The starting design was an 85-residue helical minibinder set against a VOC family protein from Pseudoalteromonas. All structures and effects on binding described here came from computational prediction, and none was measured in a laboratory.

Target sequence: MSNPFHLSLVVPELRLSEEFYVNFLGCKKGRDTGKWIDIIFFGHQLTLHQETETMKAQSIDHFGVILEKAEWLSIIQKVEVDTLPFVLPPNEKTNDDNSESGKFIINDPAGNLIEFKFYKKSPLIIVS

Starting binder sequence: SMSRAYGLLFFKALPKILEKHGMTPEQAKESVKKLYQNSKLYRKVYREMVPIAKLYDAGKLTEEETDKRLAEVLKRAIKELEALQ

The two are predicted to dock like this:
């Protein structure tokens, strides 16, 4: 991936959110200033900021990542082992071209919706 | 770890609080699940619980006082959830 995506979130309790992304999801942490931290979110940059009087969270619908099926399944196992509920339970379908895809959604501790997807045949492939 | 504590808090501790305050085990589990699945209410509950937990961790609340305050947060959120349905 030559141009990673960047997302910035403001969270009520920075260290709890860090624990979720680093320890639960297994992401690596990058820079840490105490006021904000970088999470290496599946090859992308997710920056978490501590909420303050002058820095409040903005509403987003959801965000997520498209993973290989094996990694998609490993996240499901982590959720189930720790008895966290899904917001949207894992579901798979066969698309019109007989390819498979799947998705699920969970919350992070701050209530941000995270969608995890896989596609056997990526919809991002450009046919020349 | 935090992922274990987070899961235990939300899906074991919170339903038990609701049971102590008048819900059946089935009602308590379903209510907590529905709160979790409503992102807006979940964020509100989370934000209201954090200061209470910090007071408890600082030794400024007893376990009983913490339980009562958490129950009040949950009951208000469940009432809001029911009003949306």
């Amino acid at each position: 991936m030559s141009n990673p995506f960047h997302l910035s979130l403001v969270v009520p309790e920075l260290r709890l959110s860090e624990e979720f992304y680093v320890n639960f999801l297994g992401c690596k942490k990058g820079r840490d200033t105490g006021k904000w931290i970088d999470i290496i979110f599946f090859g992308h940059q997710l920056t978490l900021h501590q909420e303050t009087e002058t820095m409040k969270a903005q509403s987003i619908d959801h965000f997520g990542v498209i993973l290989e099926k094996a990694e998609w399944l490993s996240i499901i196992q982590k959720v189930e082992v720790d008895t966290l509920p899904f917001v949207l339970p894992p579901n798979e379908k066969t698309n019109d071209d007989n390819s498979e895809s799947g998705k699920f959604i969970i919350n992070d501790p701050a209530g941000n919706l995270i969608e995890f997807k896989f596609y056997k045949k990526s919809p991002l492939i450009i046919v020349s | 770890s935090m992922s274990r504590a987070y899961g235990l808090l939300f899906f074991k501790a919170l339903p038990k609080i609701l049971e102590k305050h008048g819900m059946t085990p089935e009602q308590a589990k379903e209510s907590v699940k529905k709160l979790y699945q409503n992102s807006k209410l979940y964020r509100k509950v989370y934000r209201e619980m954090v200061p209470i937990a910090k007071l408890y961790d600082a030794g400024k609340l007893t376990e009983e006082e913490t339980d009562k305050r958490l129950a009040e947060v949950l009951k208000r959120a469940i009432k809001e959830l029911e009003a949306l349905q």

The binder sat largely on target loops. From helix 3, its Y36 lay against target P85, V87 and N107, while Q37 hydrogen-bonded to the backbone of target F86. Along helix 4, Y42, R43 and Y46 covered the target's P109 to G111 stretch, and R47 and K54 formed salt bridges with target E51 and E13, respectively. Near the binder's N-terminus, M2 rested on target L16 and E19.

The first variant combined F10R, in a binder loop, with L84A, in binder helix 5. Neither original residue had a steady contact with the target. Together, the substitutions strengthened predicted binding, and this design became the current lead. The new residues made no steady contact either, although binder K33 now reached target P85 and binder Y36 reached target L84. The benefit may have been indirect and could not be assigned to either substitution.

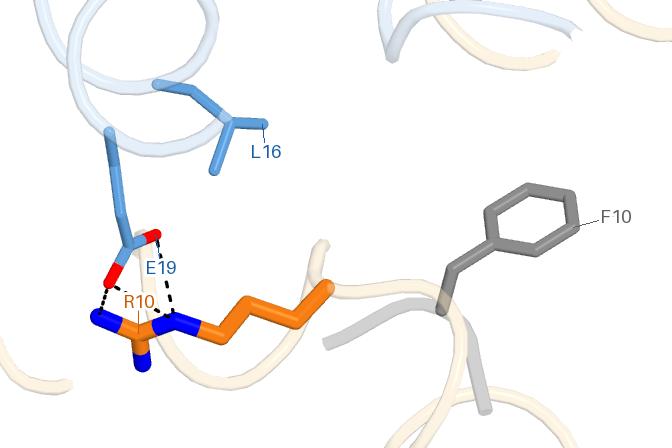
F10R is shown near target L16 and E19, with the old side chain in gray, the new one in orange and target residues in blue. Each close-up shows one of several predicted models, with close polar atoms joined by dashes; the text counts only contacts that most of the models share.

V50R replaced a helix 4 valine that touched target E13. With it included, the binder was predicted to underperform the current lead. The arginine formed a salt bridge with E13 and a hydrogen bond to the backbone of target P12, but binder Y46 and R47 both lost their packing against P12. The new polar contacts apparently did not repay the disturbance to these neighbors.

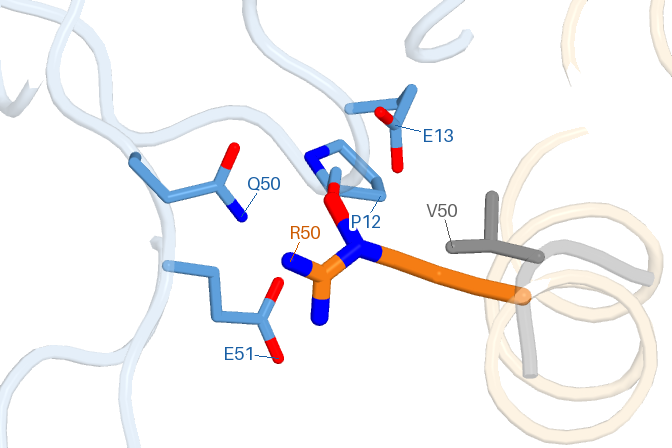
V50R is shown with target P12, E13, Q50 and E51.

Y36R changed the helix 3 tyrosine that lay against target L84, P85, V87 and N107 and hydrogen-bonded to N107. Once it was introduced, the modelled interaction weakened sharply. The binder could no longer be placed reliably, which suggested that a flexible, charged side chain was a poor replacement for a ring on this largely nonpolar patch.

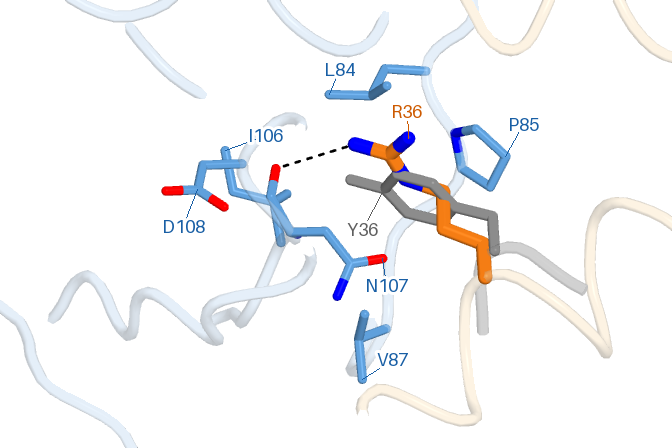
Y36R is shown among target L84, P85, V87 and N107.

The next variant carried K12E, Q37S and Y46E. Binder loop residue K12 had paired with target D82, Q37 had bonded to the target's F86 backbone, and Y46 had covered target P12, L16, P109 and A110. Binding was expected to be much weaker than the current lead's. No dependable pose emerged. Repulsion from D82 and a charge on a nonpolar surface were both plausible causes, but could not be separated.

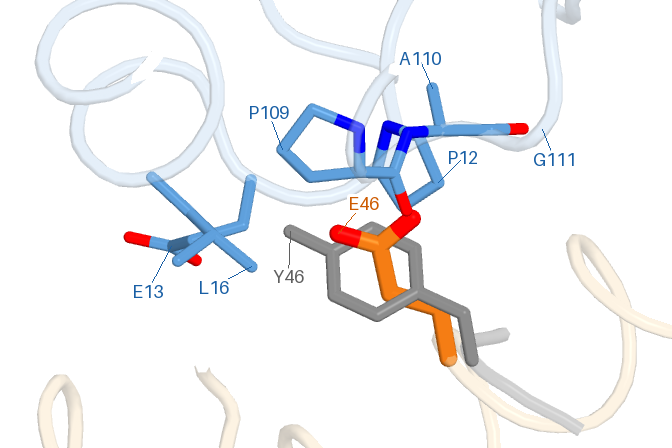
Y46E is shown with target P12, L16, P109 and A110.

Y6H and Y36Q altered a helix 1 tyrosine that grazed target L16 and the tyrosine lying across target L84, P85, V87 and N107. The pair weakened predicted binding. Binder H6 had no steady partner, while Q36 kept hydrogen bonding to N107 but did not reach L84. Binder F11 also lost target L84, and K33 lost target P85, so looser packing around this loop was a likely cost.

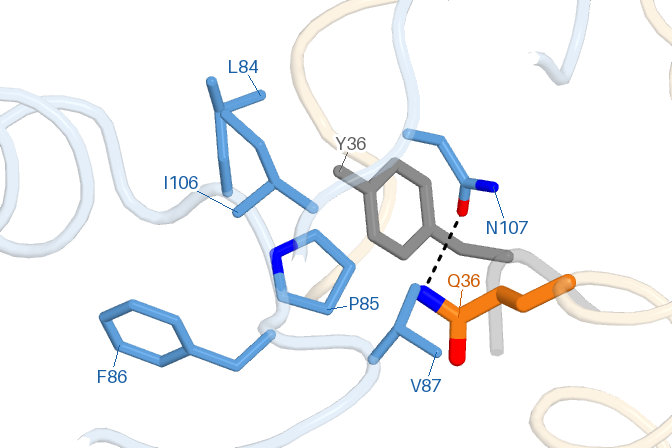
Y36Q is shown beside target L84 through V87, I106 and N107.

Y6N, Q37F and K54N came together. In the current lead, Y6 brushed target L16, Q37 bonded to the target's F86 backbone, and K54 had no steady contact. With these substitutions, the binder was predicted to fall far short of the lead. Its position on the target became uncertain, leaving no contacts from which to identify the cause.

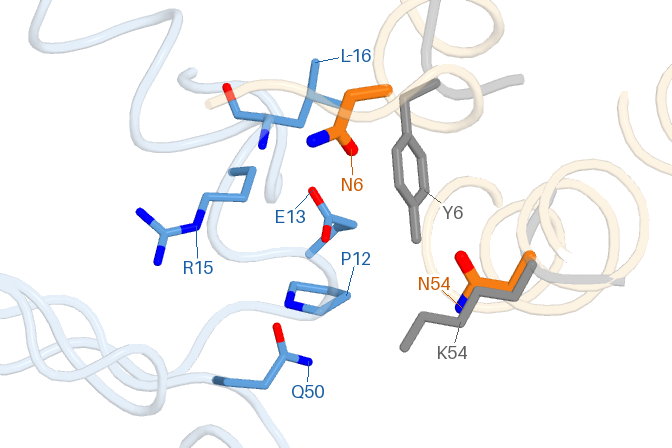
Y6N and K54N are overlaid on the earlier pose, near target P12, E13, R15 and L16.

Another variant joined K33R, Y36F and R47A. Binder K33 and Y36 shared target P85, Y36 also bonded to target N107, and R47 touched target P12 while pairing with E51. Once all three were introduced, the computed interaction weakened. No trustworthy placement resulted. Removing the tyrosine hydroxyl or the salt bridge could have contributed, though neither was tested alone.

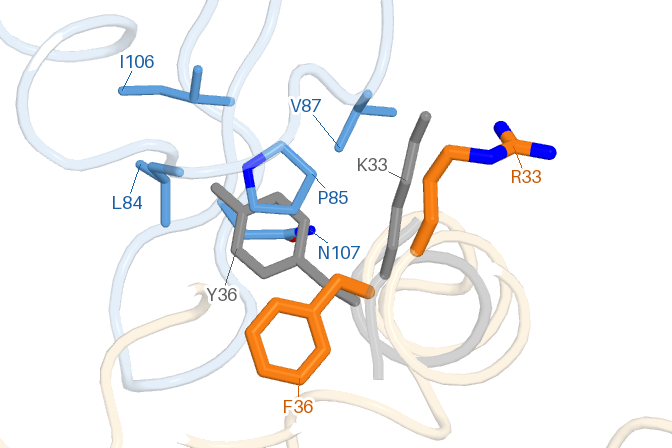
Y36F and K33R are shown with target L84, P85, V87 and N107.

F11R replaced a binder loop phenylalanine resting on target L84 and P85. For this variant, expected binding was weaker than the current lead's. The arginine still touched both residues and added hydrogen bonds to the backbone of target D82 and T83. Those bonds may not have offset the cost of drawing a charged group partly out of water.

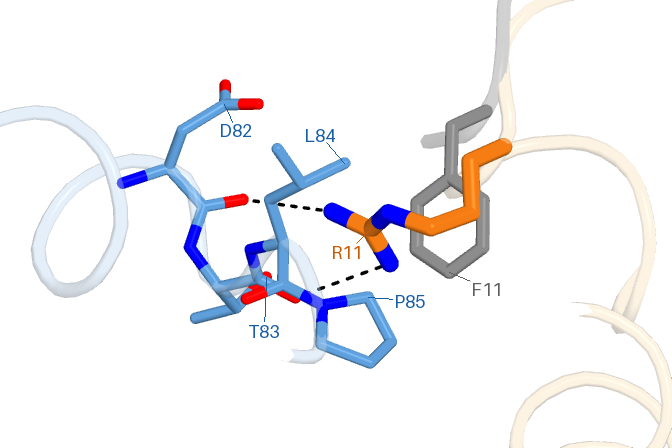
F11R is shown alongside target D82, T83, L84 and P85.

M2F, K44P and V50L were tried together. In the binder's N-terminal loop, M2 now touched target R15; in helix 4, K44 had no steady partner and V50 touched target E13. The combination greatly strengthened predicted binding, and all three substitutions were carried into the current lead.

Binder F2 settled against target N23 and F24, while its neighbors S1 and S3 gained hydrogen bonds to target N23 and E19. Binder L50 reached target P12 as well as E13, without displacing Y46 and R47 from P12 as arginine had. P44 made no steady contact. A better seated N-terminus and fuller packing at position 50 were plausible explanations, but no single substitution could be credited.

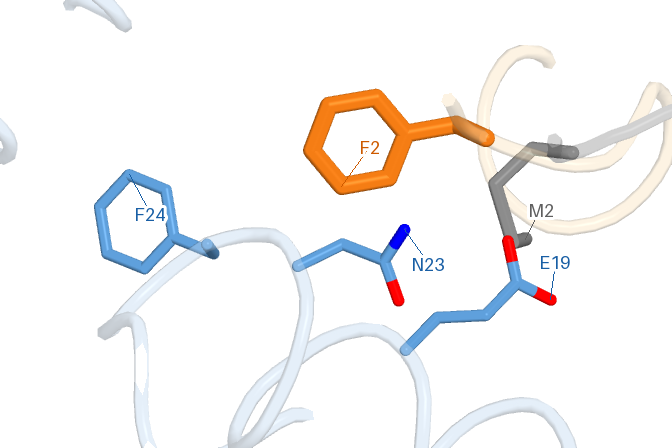
M2F is shown in the new pose with target E19, N23 and F24.

K54L removed a helix 4 lysine that, in this lead, lay against target E13 and formed a salt bridge with it. A binder carrying it was predicted to underperform the current lead. Leucine still touched E13 but could not pair with its charge, suggesting that the charge was what made lysine useful here.

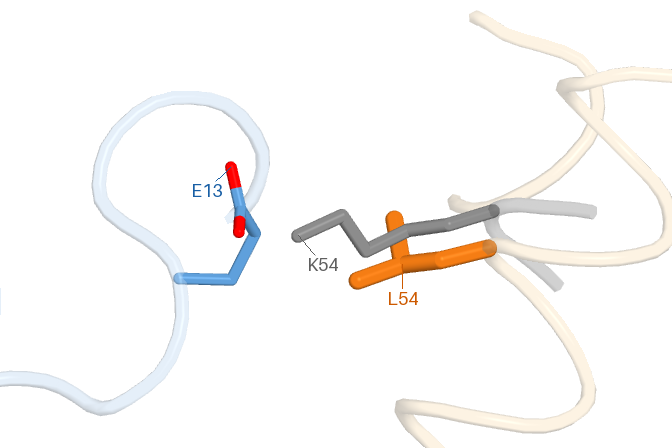
K54L is shown next to target E13.

A5L, K33Q and R43E changed three binder helices. A5 had skimmed target L16, K33 had rested on target P85, and R43 had lain against target G111 and bonded to its backbone. With these in place, the modelled interaction weakened greatly. The complex had no reliable arrangement. One possible reason was that glutamate cannot donate a hydrogen bond to a backbone carbonyl as arginine can.

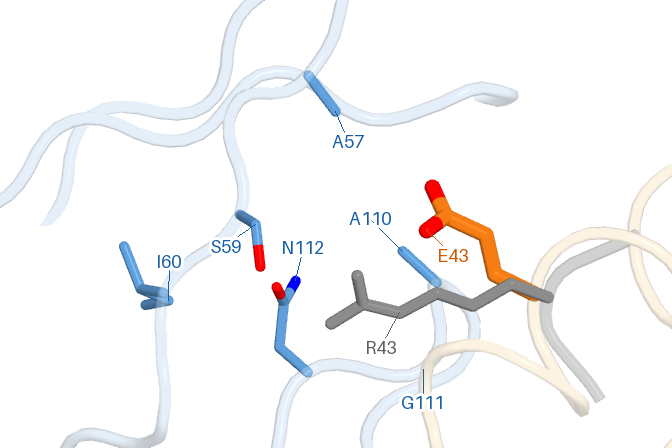
R43E is shown with target A57, S59, I60 and A110 through N112.

K33Y exchanged the helix 3 lysine that leaned on target P85. Binding was expected to be far weaker than the current lead's. The tyrosine also touched P85, and binder L50 gained contact with target L16, so the contacts did not explain the loss.

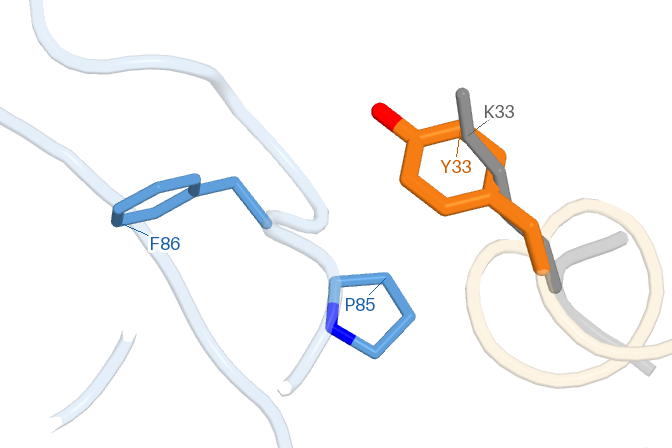
K33Y is shown beside target P85 and F86.

S1F, Y36V and Y42F followed. Binder S1 had bonded through its backbone to target N23, Y36 had engaged target L84, P85 and N107, and Y42 had lightly met target P109 and G111. The set severely weakened predicted binding. No convincing pose was found. Valine was probably too short to fill the place of Y36, although the other substitutions may also have mattered.

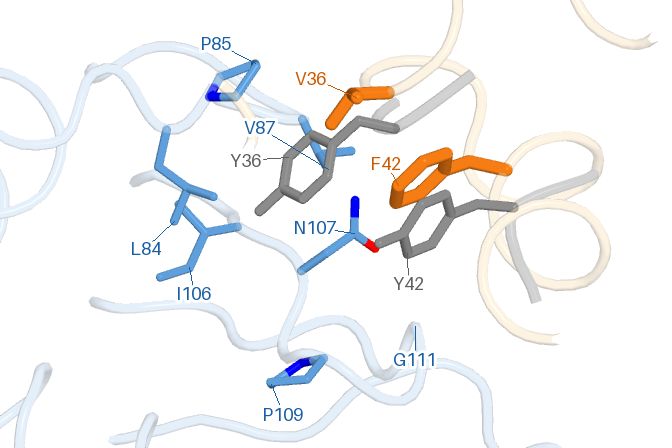
Y36V and Y42F are shown with target L84, P85, N107, P109 and G111.

F2W and F11T replaced two binder loop phenylalanines, the first on target N23 and F24 and the second on target P85. With both included, the binder was predicted to trail the current lead by a wide margin. T11 kept its contact, but W2 lay against target R15 and E19 instead, and the hydrogen bonds from binder S1 and S3 disappeared. The larger ring may have unseated the N-terminus, though its effect was not isolated.

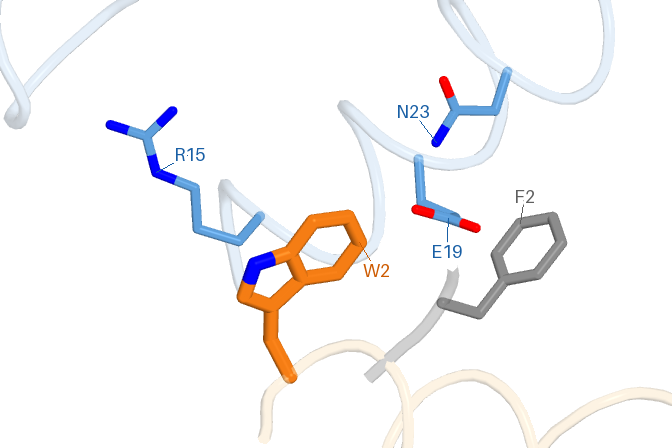
F2W is shown in the new pose with target R15, E19 and N23.

F11Y added a hydroxyl to the binder ring that rested on target P85. Once it was introduced, the computed interaction weakened markedly. The tyrosine touched target T83, L84 and P85, and binder K12 regained a salt bridge with target D82. These added contacts did not account for the result; an unsatisfied hydroxyl was one possibility.

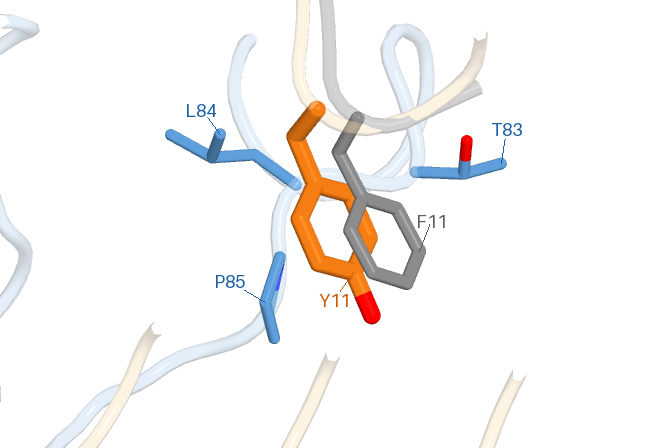
F11Y is shown against target T83, L84 and P85.

S1D and Y36F altered the binder serine bonded to target N23 and the tyrosine on target L84, P85 and N107. Expected binding was much weaker than the current lead's. D1 had no steady contact. F36 kept L84, P85 and the bond from its own backbone, but lost its side-chain contacts with N107, and binder R43 shifted from target G111 to A110. This was consistent with a role for the tyrosine hydroxyl, though S1D may have shared responsibility.

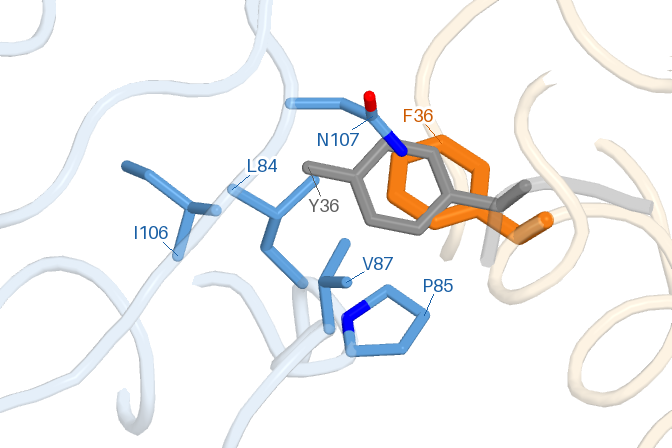
Y36F is shown among target L84, P85, V87, I106 and N107.

I17V shortened a binder helix 2 residue with no steady target contact. It strengthened predicted binding and was kept in the current lead. Valine made no steady contact either, so the interface offered no explanation. A subtle adjustment within the binder was conceivable.

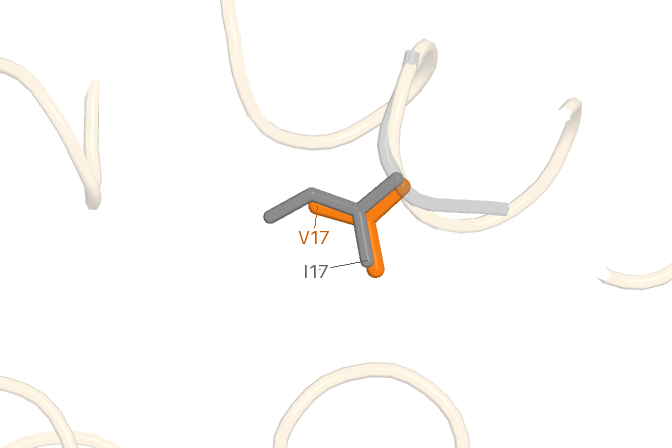
I17V is shown with no target residue close enough to be drawn.

Q27E, S39P and D67K were combined. Binder Q27 and D67, in helices 3 and 5, lacked steady partners, whereas S39 in helix 4 hydrogen-bonded to target N107 and the G111 backbone. Carrying all three, the binder was predicted to do far worse than the current lead. E27 and K67 found no partners, P39 touched target L113 in place of the serine's bonds, and binder F2 lost target N23. Proline's inability to donate hydrogen bonds probably contributed.

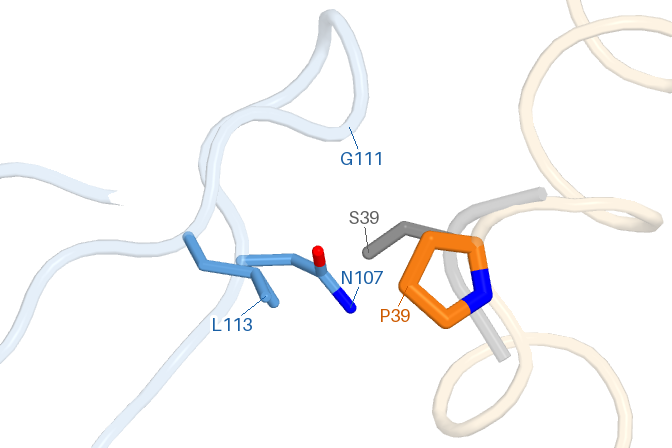
S39P is shown with target N107, G111 and L113.

S39P was also paired with L41I, changing the same serine bonded to target N107 and G111 and a helix 4 leucine with no steady contact. Once these were introduced, the modelled interaction weakened. Binder I41 made no steady contact, and P39 again traded hydrogen bonds for packing against target L113. The repeated loss pointed toward the proline, although it was never tested alone.

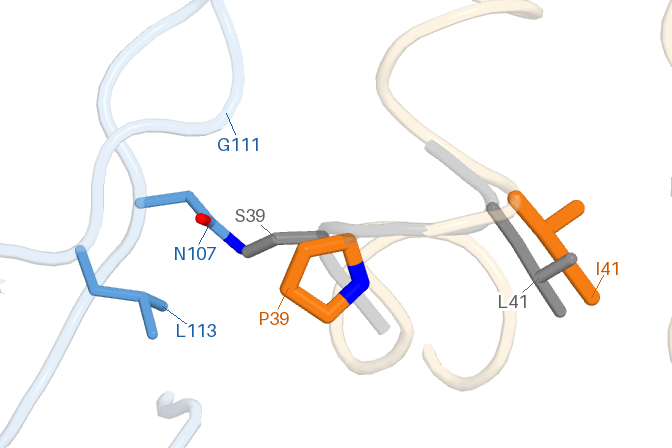
S39P and L41I are shown near target N107, G111 and L113.

The best design overall carried M2F, F10R, I17V, K44P, V50L and L84A. It was predicted to bind far better than the starting design, and its interface was modelled with confidence.

Final binder sequence: SFSRAYGLLRFKALPKVLEKHGMTPEQAKESVKKLYQNSKLYRPVYREMLPIAKLYDAGKLTEEETDKRLAEVLKRAIKELEAAQ

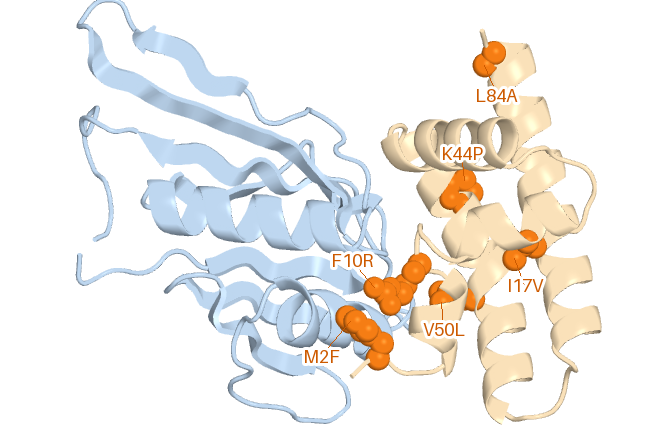
The whole final complex is shown with the target in pale blue, the binder in pale orange and the side chains that differ from the start as orange spheres.

The predictions favored a binder that covered the target's nonpolar loop surfaces and hydrogen-bonded to the backbone beside them. Binder Y36 did both, with its ring on target L84 and P85 and its hydroxyl at N107, and every variant replacing it fared worse. Nearby, binder position 11 favored phenylalanine over arginine or tyrosine, and position 33 favored lysine over tyrosine.

Along helix 4, the favored pattern was hydrogen-bond donors at S39 and R43 for the target's N107 and G111 region, an aromatic Y46 and a nonpolar L50 around target P12, and positive charges at R47 and K54 facing target E51 and E13. At the N-terminus, F2, S3 and Y6 lay along the target helix spanning L16 to F24, while R10 paired with target D82 in the final model. Many of these preferences rested on combined substitutions and were correspondingly less certain.

The predictions argued against putting charge on the nonpolar patches, removing the charge at binder position 54, or placing proline at position 39. Added contacts alone were a poor guide, since several variants gained them and still lost predicted binding strength.